# Side-chain swaps in a nanobody against a C-type lectin

The starting design is a 115-residue nanobody that sits across a loop-rich face of its target, C-type lectin domain family 4 member K (isoform X2) from Metatheria. Every structure and outcome here is computed, and none is measured.

Target: MAPQTERDLQGKNDQLERAKVSNTALQLQNQILIQRISERDIVHGENLYYFSCGKRSWEAAEQFCVSRGSHLTSVTSVEEQNFLYKKANGTYYWIGLSNQNDSGWQWTDGTPYNEAKSKEFWAIGKPSSDNDNNCVHFWANTQKSWNNFLCIFSSQFICKWSCESSGMCRNI

Starting design: QVQLVESGGGLVQAGGSLRLSCAASGFDFGDLSMAWYRQAPGKEREWVAAIADYGNTTKYADSVKGRFTISRDNAKNTVYLQMNSLKPEDTAVYYCYVYNYGEYWGQGTQVTVSA

This is the structural model for those sequences.
């Protein structure tokens, strides 16, 4: 009786200790993400955005965003497009849209690509069909600001986090 | 002010070689990607080769792969295009391109490949 009850309590204590360790790791991860975001981040709507000062190739920029718990930004509405292109202000910024491996245009964050809505965002005459221009950046300070270009080029870039999934916007 | 100056163009027989240079002033190439483009008479400008900033990653258009080599010398602030096994269809004006908070193009250098 007593040895079995003691074993049950030990099992519960072990579960509690694992939960405490996991919670501490999550809290540390959140603190690191908050520090990295708070240096250059912008809250808009239900999202946080990081507009980089540095330049990277498209793939290196996505890796940077992923390492900070995000992706290169998607654009899912006219309101989001208008906020982003105005903030970009004519400087080139990579966004999370690519067409690598002939699979069609895809957002790296898993958002479905909507061709009909996106017509309003492509620059006139874009996307071009040639020359391995498989990655997309803001190109002009206007609503029709998307240009497809060579993915190996270095550009500034925009990372996006959801405020809901991250908890990062609650103190703002 | 950023300036790009191409040189090394000229007339060459098919099968020959040329080396193009693009010298920059007003900034340092070392942390920028660079590309070569070309435009034949009556055609749209087309991409030829690109070299990434760090790491020396290169990429080539299919029409020149295996014949052309892009390289950089950061100490001289210069990008090169070595063009081997030249063909008459390589005849074009060749342009150097960089993005550095704006697009910058060179004035171009003529390459003419005779049959």
């Amino acid at each position: 009786m007593a040895p079995q009850t003691e074993r049950d309590l030990q099992g519960k204590n072990d579960q509690l200790e694992r939960a405490k360790v996991s919670n501490t790791a999550l809290q540390l991860q959140n603190q690191i993400l908050i520090q990295r975001i708070s240096e250059r981040d912008i809250v808009h709507g239900e999202n946080l955005y990081y507009f980089s000062c540095g330049k990277r190739s498209w793939e290196a920029a996505e890796q940077f965003c992923v390492s900070r718990g995000s992706h290169l930004t998607s654009v899912t509405s006219v309101e989001e497009q208008n906020f982003l292109y105005k903030k970009a202000n004519g400087t080139y910024y990579w966004i999370g849209l690519s067409n690598q491996n002939d699979s069609g245009w895809q957002w790296t964050d898993g958002t479905p690509y909507n061709e009909a809505k996106s017509k309003e965002f492509w620059a006139i005459g874009k996307p071009s069909s040639d020359n391995d221009n498989n990655c997309v950046h803001f190109w002009a300070n206007t609503q029709k600001s998307w240009n497809n270009f060579l993915c190996i080029f270095s550009s500034q870039f925009i990372c996006k986090w959801s405020c809901e999934s991250s908890g990062m916007c609650r103190n703002i | 002010q950023v300036q790009l100056v191409e040189s090394g163009g000229g007339l060459v027989q098919a099968g020959g070689s040329l080396r193009l240079s693009c010298a920059a002033s007003g900034f340092d190439f070392g942390d920028l990607s660079m590309a070569w483009y070309r435009q034949a008479p009556g055609k749209e400008r087309e991409w030829v080769a690109a070299i990434a900033d760090y790491g020396n990653t290169t990429k080539y258009a299919d029409s020149v792969k295996g014949r052309f080599t892009i390289s950089r010398d950061n100490a001289k602030n210069t990008v090169y295009l070595q063009m081997n096994s030249l063909k008459p269809e390589d005849t074009a004006v060749y342009y150097c391109y960089v993005y550095n908070y704006g697009e910058y193009w060179g004035q171009g250098t003529q390459v003419t490949v005779s049959a």

Numbering runs sequentially along each chain, without an antibody scheme. The binder's CDR1 and CDR2 gather around target I152, F153 and S154, while framework W47 rests against target D132 and L150. CDR3 reaches target K55, Y92, F149 and F153. Each trial alters the incumbent, the best design so far, and is judged against it.

## Trial 1: A52V and Y101V

What do valines in CDR2 and CDR3 do? The pair is predicted to be deleterious. Binder A52 grazes target I152 and Y101 lies against target K55, but the variant cannot be placed reliably, so its contacts offer no explanation.

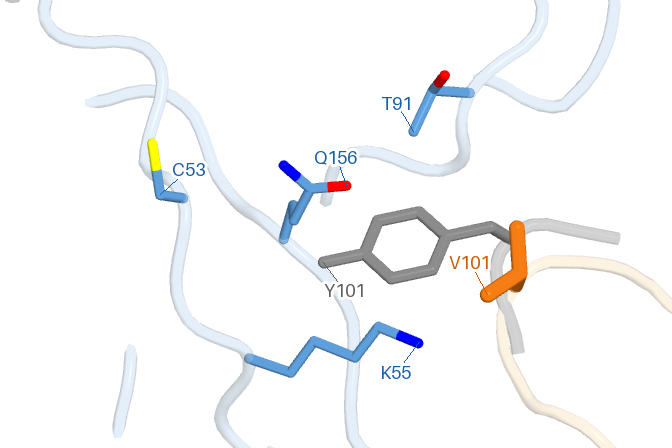
Y101V near target C53, K55 and Q156, with the old side chain gray, the new one orange and target residues blue. In every panel, a dashed line is a polar contact in that particular model; some don't hold up in repeat predictions, and the text doesn't count them.

## Trial 2: S33R, K59R and Y101W

How does a larger side chain in each CDR fare? The variant scores far below the incumbent and has no dependable pose. Binder S33 hydrogen-bonds to the target's I152 backbone beside F153, where arginine may not fit, but the three swaps cannot be separated.

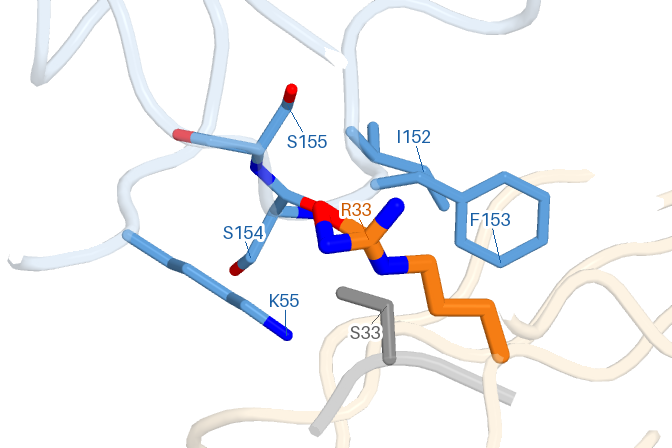
S33R beside target I152, F153 and S154.

## Trial 3: M34F and Y101Q

What follows from phenylalanine in CDR1 and glutamine in CDR3? Together they are predicted to impair binding. Binder M34 only brushes target F153, while the Y101 ring lies along target K55. Losing that ring may matter, though the variant's placement is too uncertain to tell.

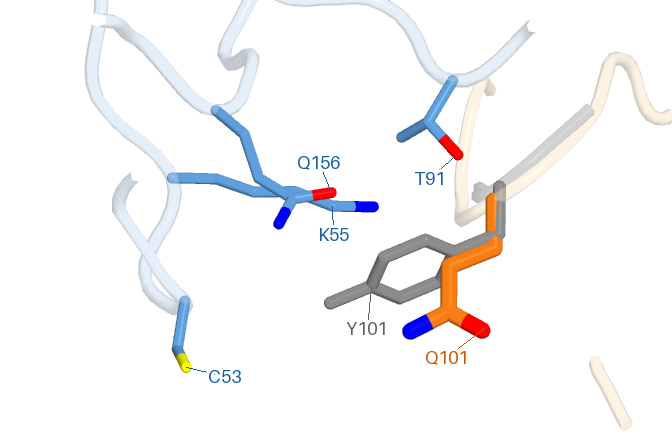
Y101Q near target C53, K55 and Q156.

## Trial 4: S33N, T57I and Y99F

What happens with asparagine in CDR1, isoleucine in CDR2 and phenylalanine in CDR3? The modelled interface improves greatly, and this variant becomes the incumbent.

Binder Y99 touches target Y92 and hydrogen-bonds to its backbone. Without the hydroxyl, F99 nestles among target Y92, H137, F149, F153 and S155, a largely aromatic pocket that plausibly suits a nonpolar ring. Binder N33 stays against target F153, with its hydrogen bond moving from the I152 backbone to that of S154. Binder I57, like the threonine, only skims target I152.

Elsewhere, binder D53 gains a salt bridge to target K55, binder A52 takes over from A50 against target I152, and A50 replaces A35 against target F153. No single swap can claim the gain.

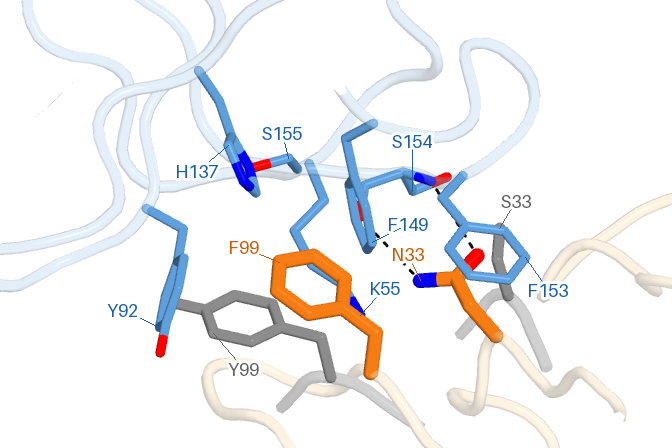
Y99F and S33N among target Y92, H137, F149, F153 and S154.

## Trial 5: M34R and Y54H

How do arginine in CDR1 and histidine in CDR2 compare? They score above the incumbent, and both are carried forward. Binder R34 stays as marginal to target F153 as methionine, and H54 gives up the tyrosine's hydrogen bond and packing with target S57. Binder D62 gains a hydrogen bond to target N131, but contacts at the swapped positions do not explain the improvement.

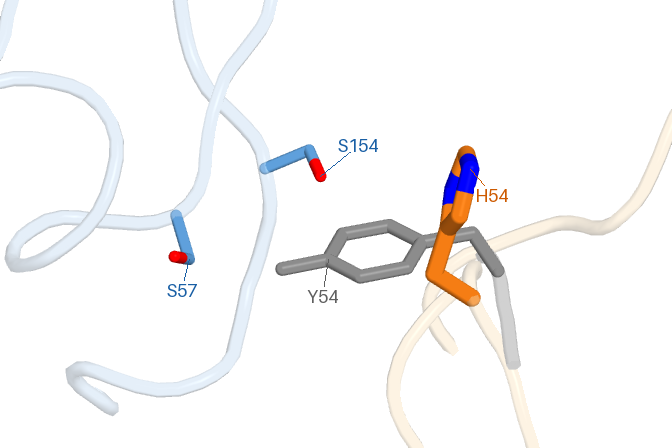
Y54H near target S57 and S154.

## Trial 6: F99S

What does a small polar residue do at this CDR3 position? It is predicted to be strongly deleterious. Binder S99 still reaches target F149 and F153 but loses Y92, H137 and S155, and binder D62 loses its bond to target N131. This lone swap suggests that the pocket needs filling.

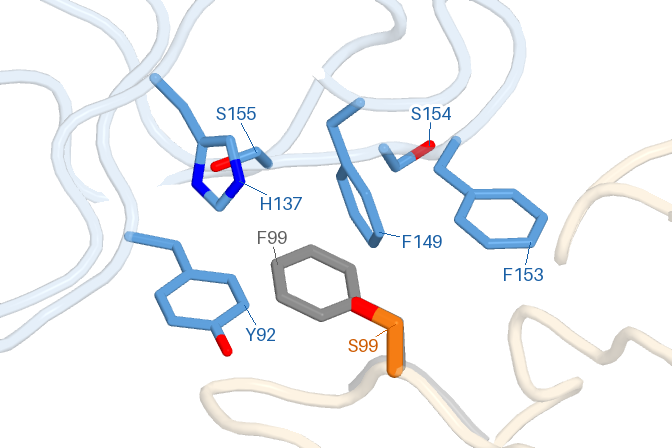
F99S among target Y92, H137, F149 and F153.

## Trial 7: R34K, I51L and D53S

What if two conservative swaps accompany the removal of a CDR2 charge? The modelled interface deteriorates sharply. Binder K34 and L51 remain peripheral, while S53 loses the aspartate's salt bridge to target K55 and hydrogen bond to S154. Binder D62 also loses its bond to target N131, and F99 slips from target S155. Any of these losses could contribute.

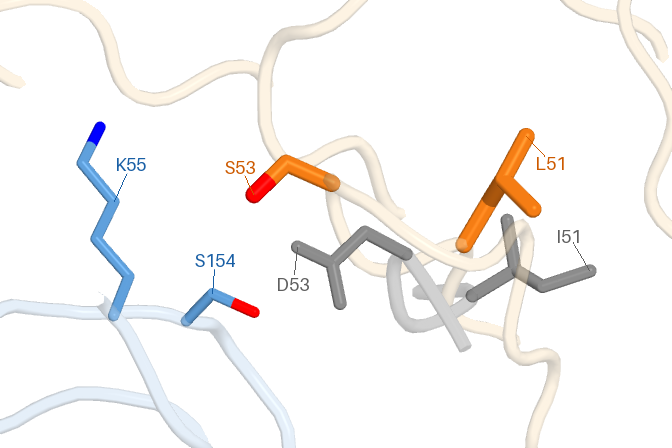
D53S and I51L with target K55 and S154.

## Trial 8: R34G and Y97F

What comes of removing a CDR1 side chain and a CDR3 hydroxyl? The result scores far below the incumbent. Binder F97 keeps the tyrosine's contacts with target F149 and F153, and position 34 remains peripheral. Binder H54 gains a bond to target S154, but I57, D62 and Y101 lose links to target I152, N131 and C53, respectively. Glycine may loosen the binder, although neither swap is isolated.

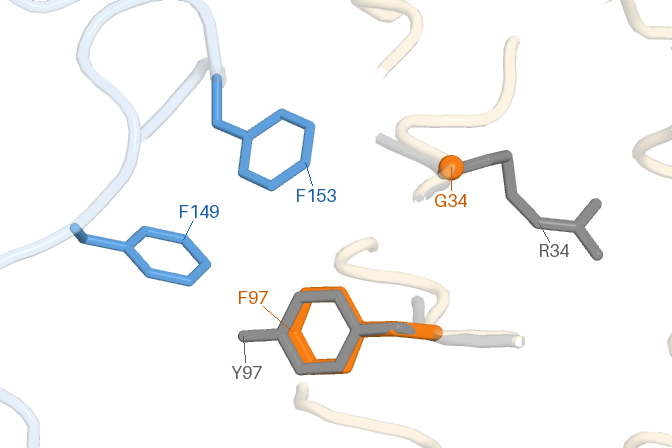
Y97F and R34G near target F149 and F153, with the old binder laid onto the new pose.

## Trial 9: K59R

Does exchanging one basic CDR2 residue for another matter? The swap is predicted to improve binding and joins the incumbent. Binder K59 leans on target I152, whereas R59 also reaches D132. Its broad, positively charged tip plausibly suits this acidic loop, though no salt bridge is modelled. The backbones of binder Y60 and D62 now hydrogen-bond to target N131, drawing more framework into the interface.

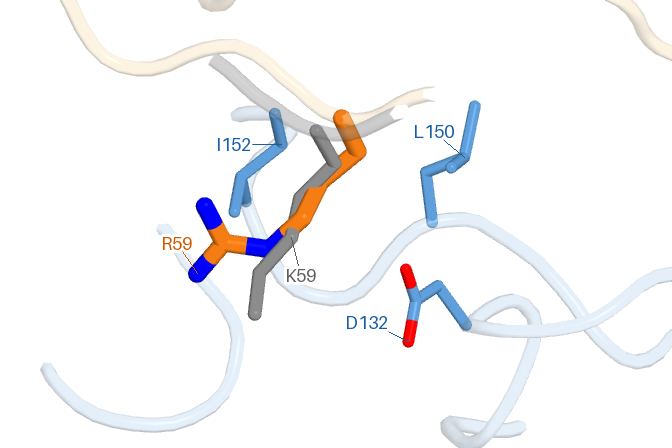
K59R beside target D132, L150 and I152.

## Trial 10: H54R and F99S

How does serine in CDR3 fare alongside arginine in CDR2? The pair is predicted to impair binding severely. Binder position 54 stays at the fringe, while S99 again loses target Y92, H137 and S155. Binder D53 loses its salt bridge to target K55, and E103 its hydrogen bond to target W139. Given trial 6, F99S is the likely cause.

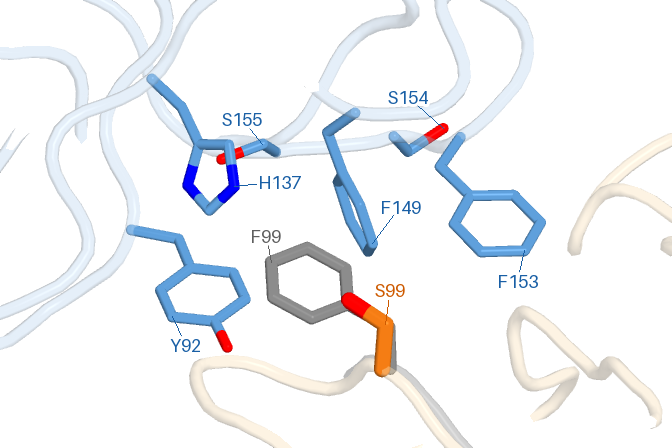
F99S with target Y92, H137, F149 and F153.

## Trial 11: T58N

What does an amide do at this CDR2 position? It is predicted to be neutral, and the incumbent keeps T58. Both side chains make only glancing contact with target I152, so there is probably little to gain or lose.

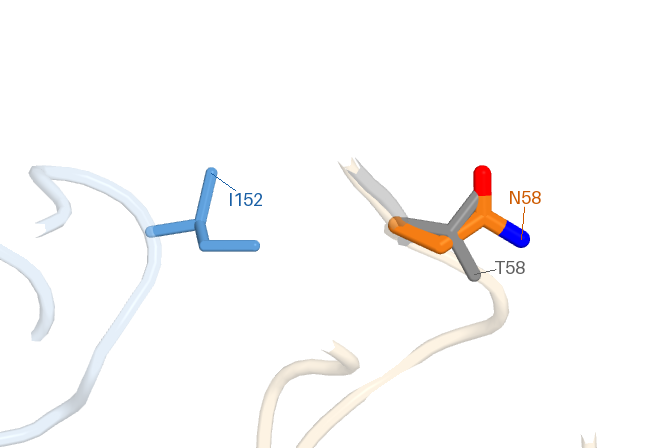
T58N near target I152.

## Trial 12: N33D

What if the CDR1 amide becomes an acid? The variant scores about level with the incumbent, which keeps N33. Binder D33 preserves the contact with target F153 and the bond to the S154 backbone. Binder D53 loses its links to target K55 and S154, perhaps offset by new packing of binder A35 on target F153 and binder F99 on target S154. The D53 salt bridge thus appears dispensable here.

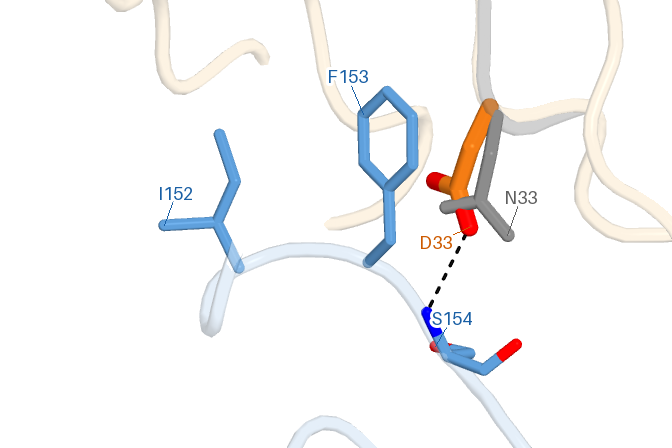
N33D beside target I152, F153 and S154.

## Trial 13: A35V, D53R and T58S

How does a CDR2 charge reversal fare with two smaller swaps? The combination is predicted to be highly deleterious, and no trustworthy pose emerges. Arginine replaces the binder aspartate paired with target K55, so repulsion is plausible. Binder A35 and T58 scarcely meet the target, but their swaps may also contribute.

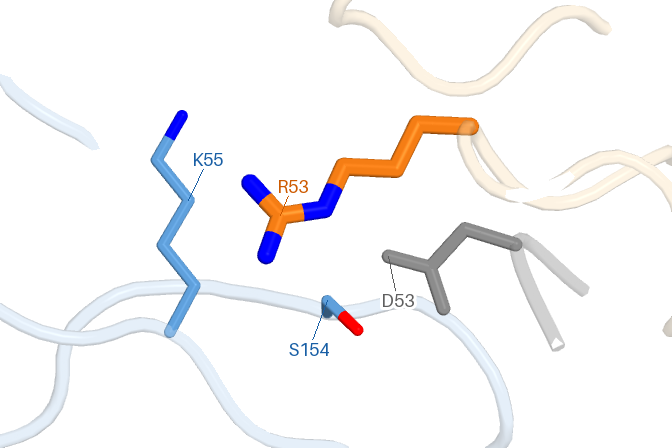
D53R near target K55 and S154.

## Trial 14: A35V

What does this CDR1 valine do alone? The modelled interface deteriorates greatly. Binder V35 presses on target F153, which alanine only grazes. Binder W47 and H54 gain hydrogen bonds, but A50 leaves target L150, and the Y60 and D62 backbones lose their bonds to target N131. The extra bulk seems to shift how the binder sits, and could account for trial 13 too.

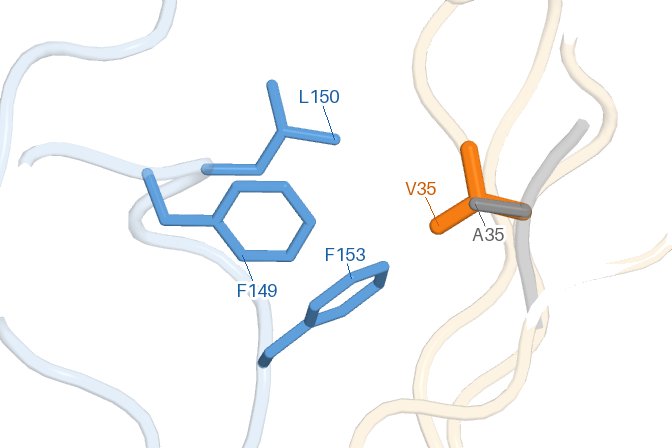
A35V beside target F149, L150 and F153.

## Trial 15: N33L, F99Q and E103I

What happens when polar and nonpolar character are exchanged in CDR1 and CDR3? This variant scores far below the incumbent and cannot be positioned with confidence. The binder loses the ring that fills the aromatic pocket, along with the side chains that hydrogen-bond to target S154 and W139. Each swap's share of the cost is unknown.

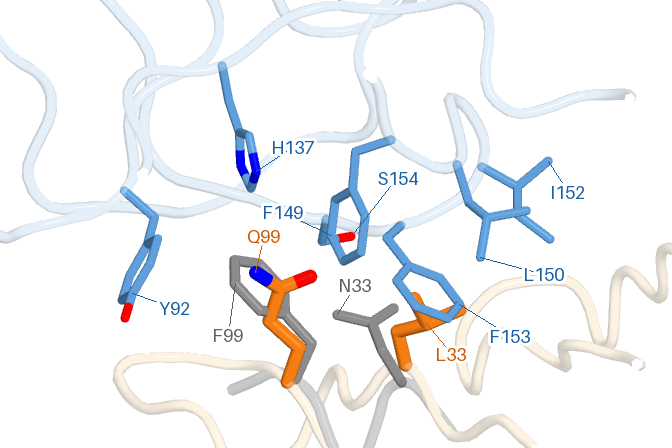
F99Q and N33L near target Y92, F149, F153 and S154, with the variant laid onto the earlier design's pose.

## Trial 16: F99H

How does a different ring fare in CDR3? Histidine is predicted to impair binding greatly. Binder H99 retains target Y92, F149 and F153 but misses H137 and S155. Binder E103 gains a bond to target Y92, while A50 loses target L150 and Y101 its bond to target C53. A smaller, more polar ring apparently suits the pocket poorly.

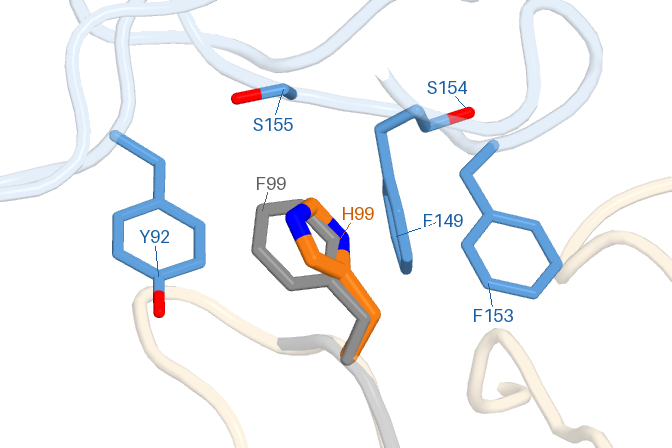
F99H among target Y92, F149 and F153, with the old binder laid onto the new pose.

## Trial 17: Y97F and F99E

What if CDR3 sheds a hydroxyl and gains an acid? The modelled interface deteriorates steeply. Binder F97 keeps target F149, but E99 holds only target Y92, and binder D53 loses its salt bridge. A charge in this aromatic pocket is probably costly, though Y97F may contribute.

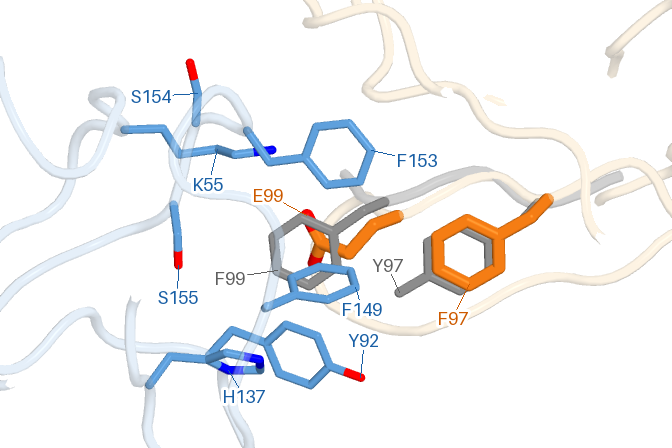
F99E and Y97F among target Y92, H137, F149 and F153.

## Trial 18: A52Y

What does a large aromatic residue do at this CDR2 position? It scores far below the incumbent, with no reliable placement. Binder A52 sits directly against target I152, so tyrosine probably lacks room, a reading consistent with the valine in trial 1.

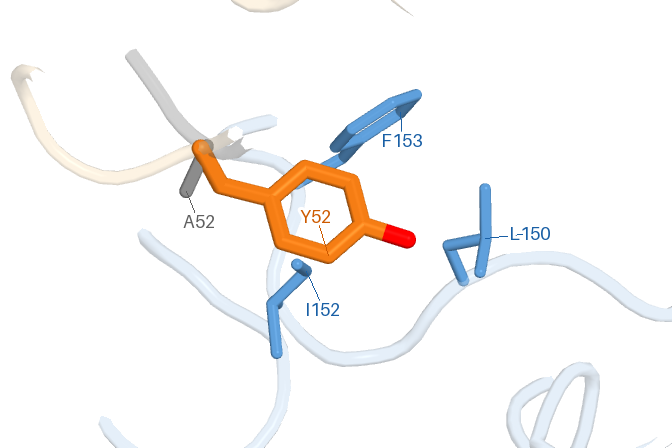
A52Y near target L150, I152 and F153, with the variant laid onto the earlier design's pose.

## The final design

The best design comes from trial 9. It carries S33N, M34R, Y54H, T57I, K59R and Y99F, scores far above the start, and has a confidently predicted interface.

Final design: QVQLVESGGGLVQAGGSLRLSCAASGFDFGDLNRAWYRQAPGKEREWVAAIADHGNITRYADSVKGRFTISRDNAKNTVYLQMNSLKPEDTAVYYCYVFNYGEYWGQGTQVTVSA

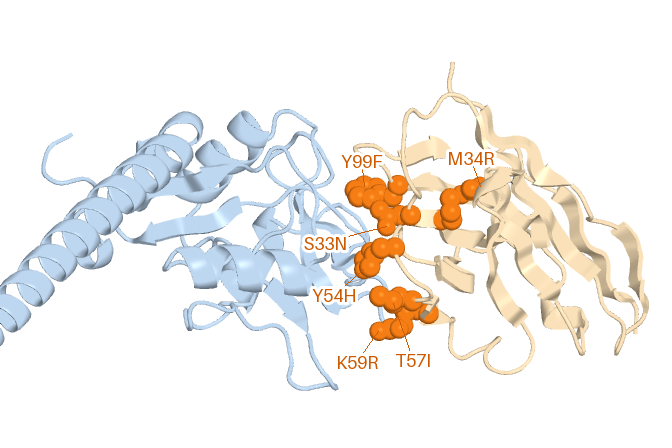
The final complex, with the target pale blue, the binder pale orange and side chains that differ from the start as orange spheres.

## What this target wants from a binder

Most clearly, the predictions favor phenylalanine at binder position 99, filling the pocket of target Y92, H137, F149, F153 and S155. Beside target I152 and F153, they favor small residues, with alanine at binder positions 35 and 52. Either asparagine or aspartate at binder position 33 can hydrogen-bond to the target's S154 backbone.

At one edge, arginine is preferred to lysine at binder position 59, with framework W47, Y60 and D62 holding the target loop around N131. Elsewhere, binder D53, N100 and Y101 meet target K55, binder Y97 covers target F149, and binder E103 engages target Y92 and W139, though no trial isolates their value.

The predictions argue against small, polar or charged residues at binder position 99, and against added bulk at 35 or 52, even where it makes a new contact.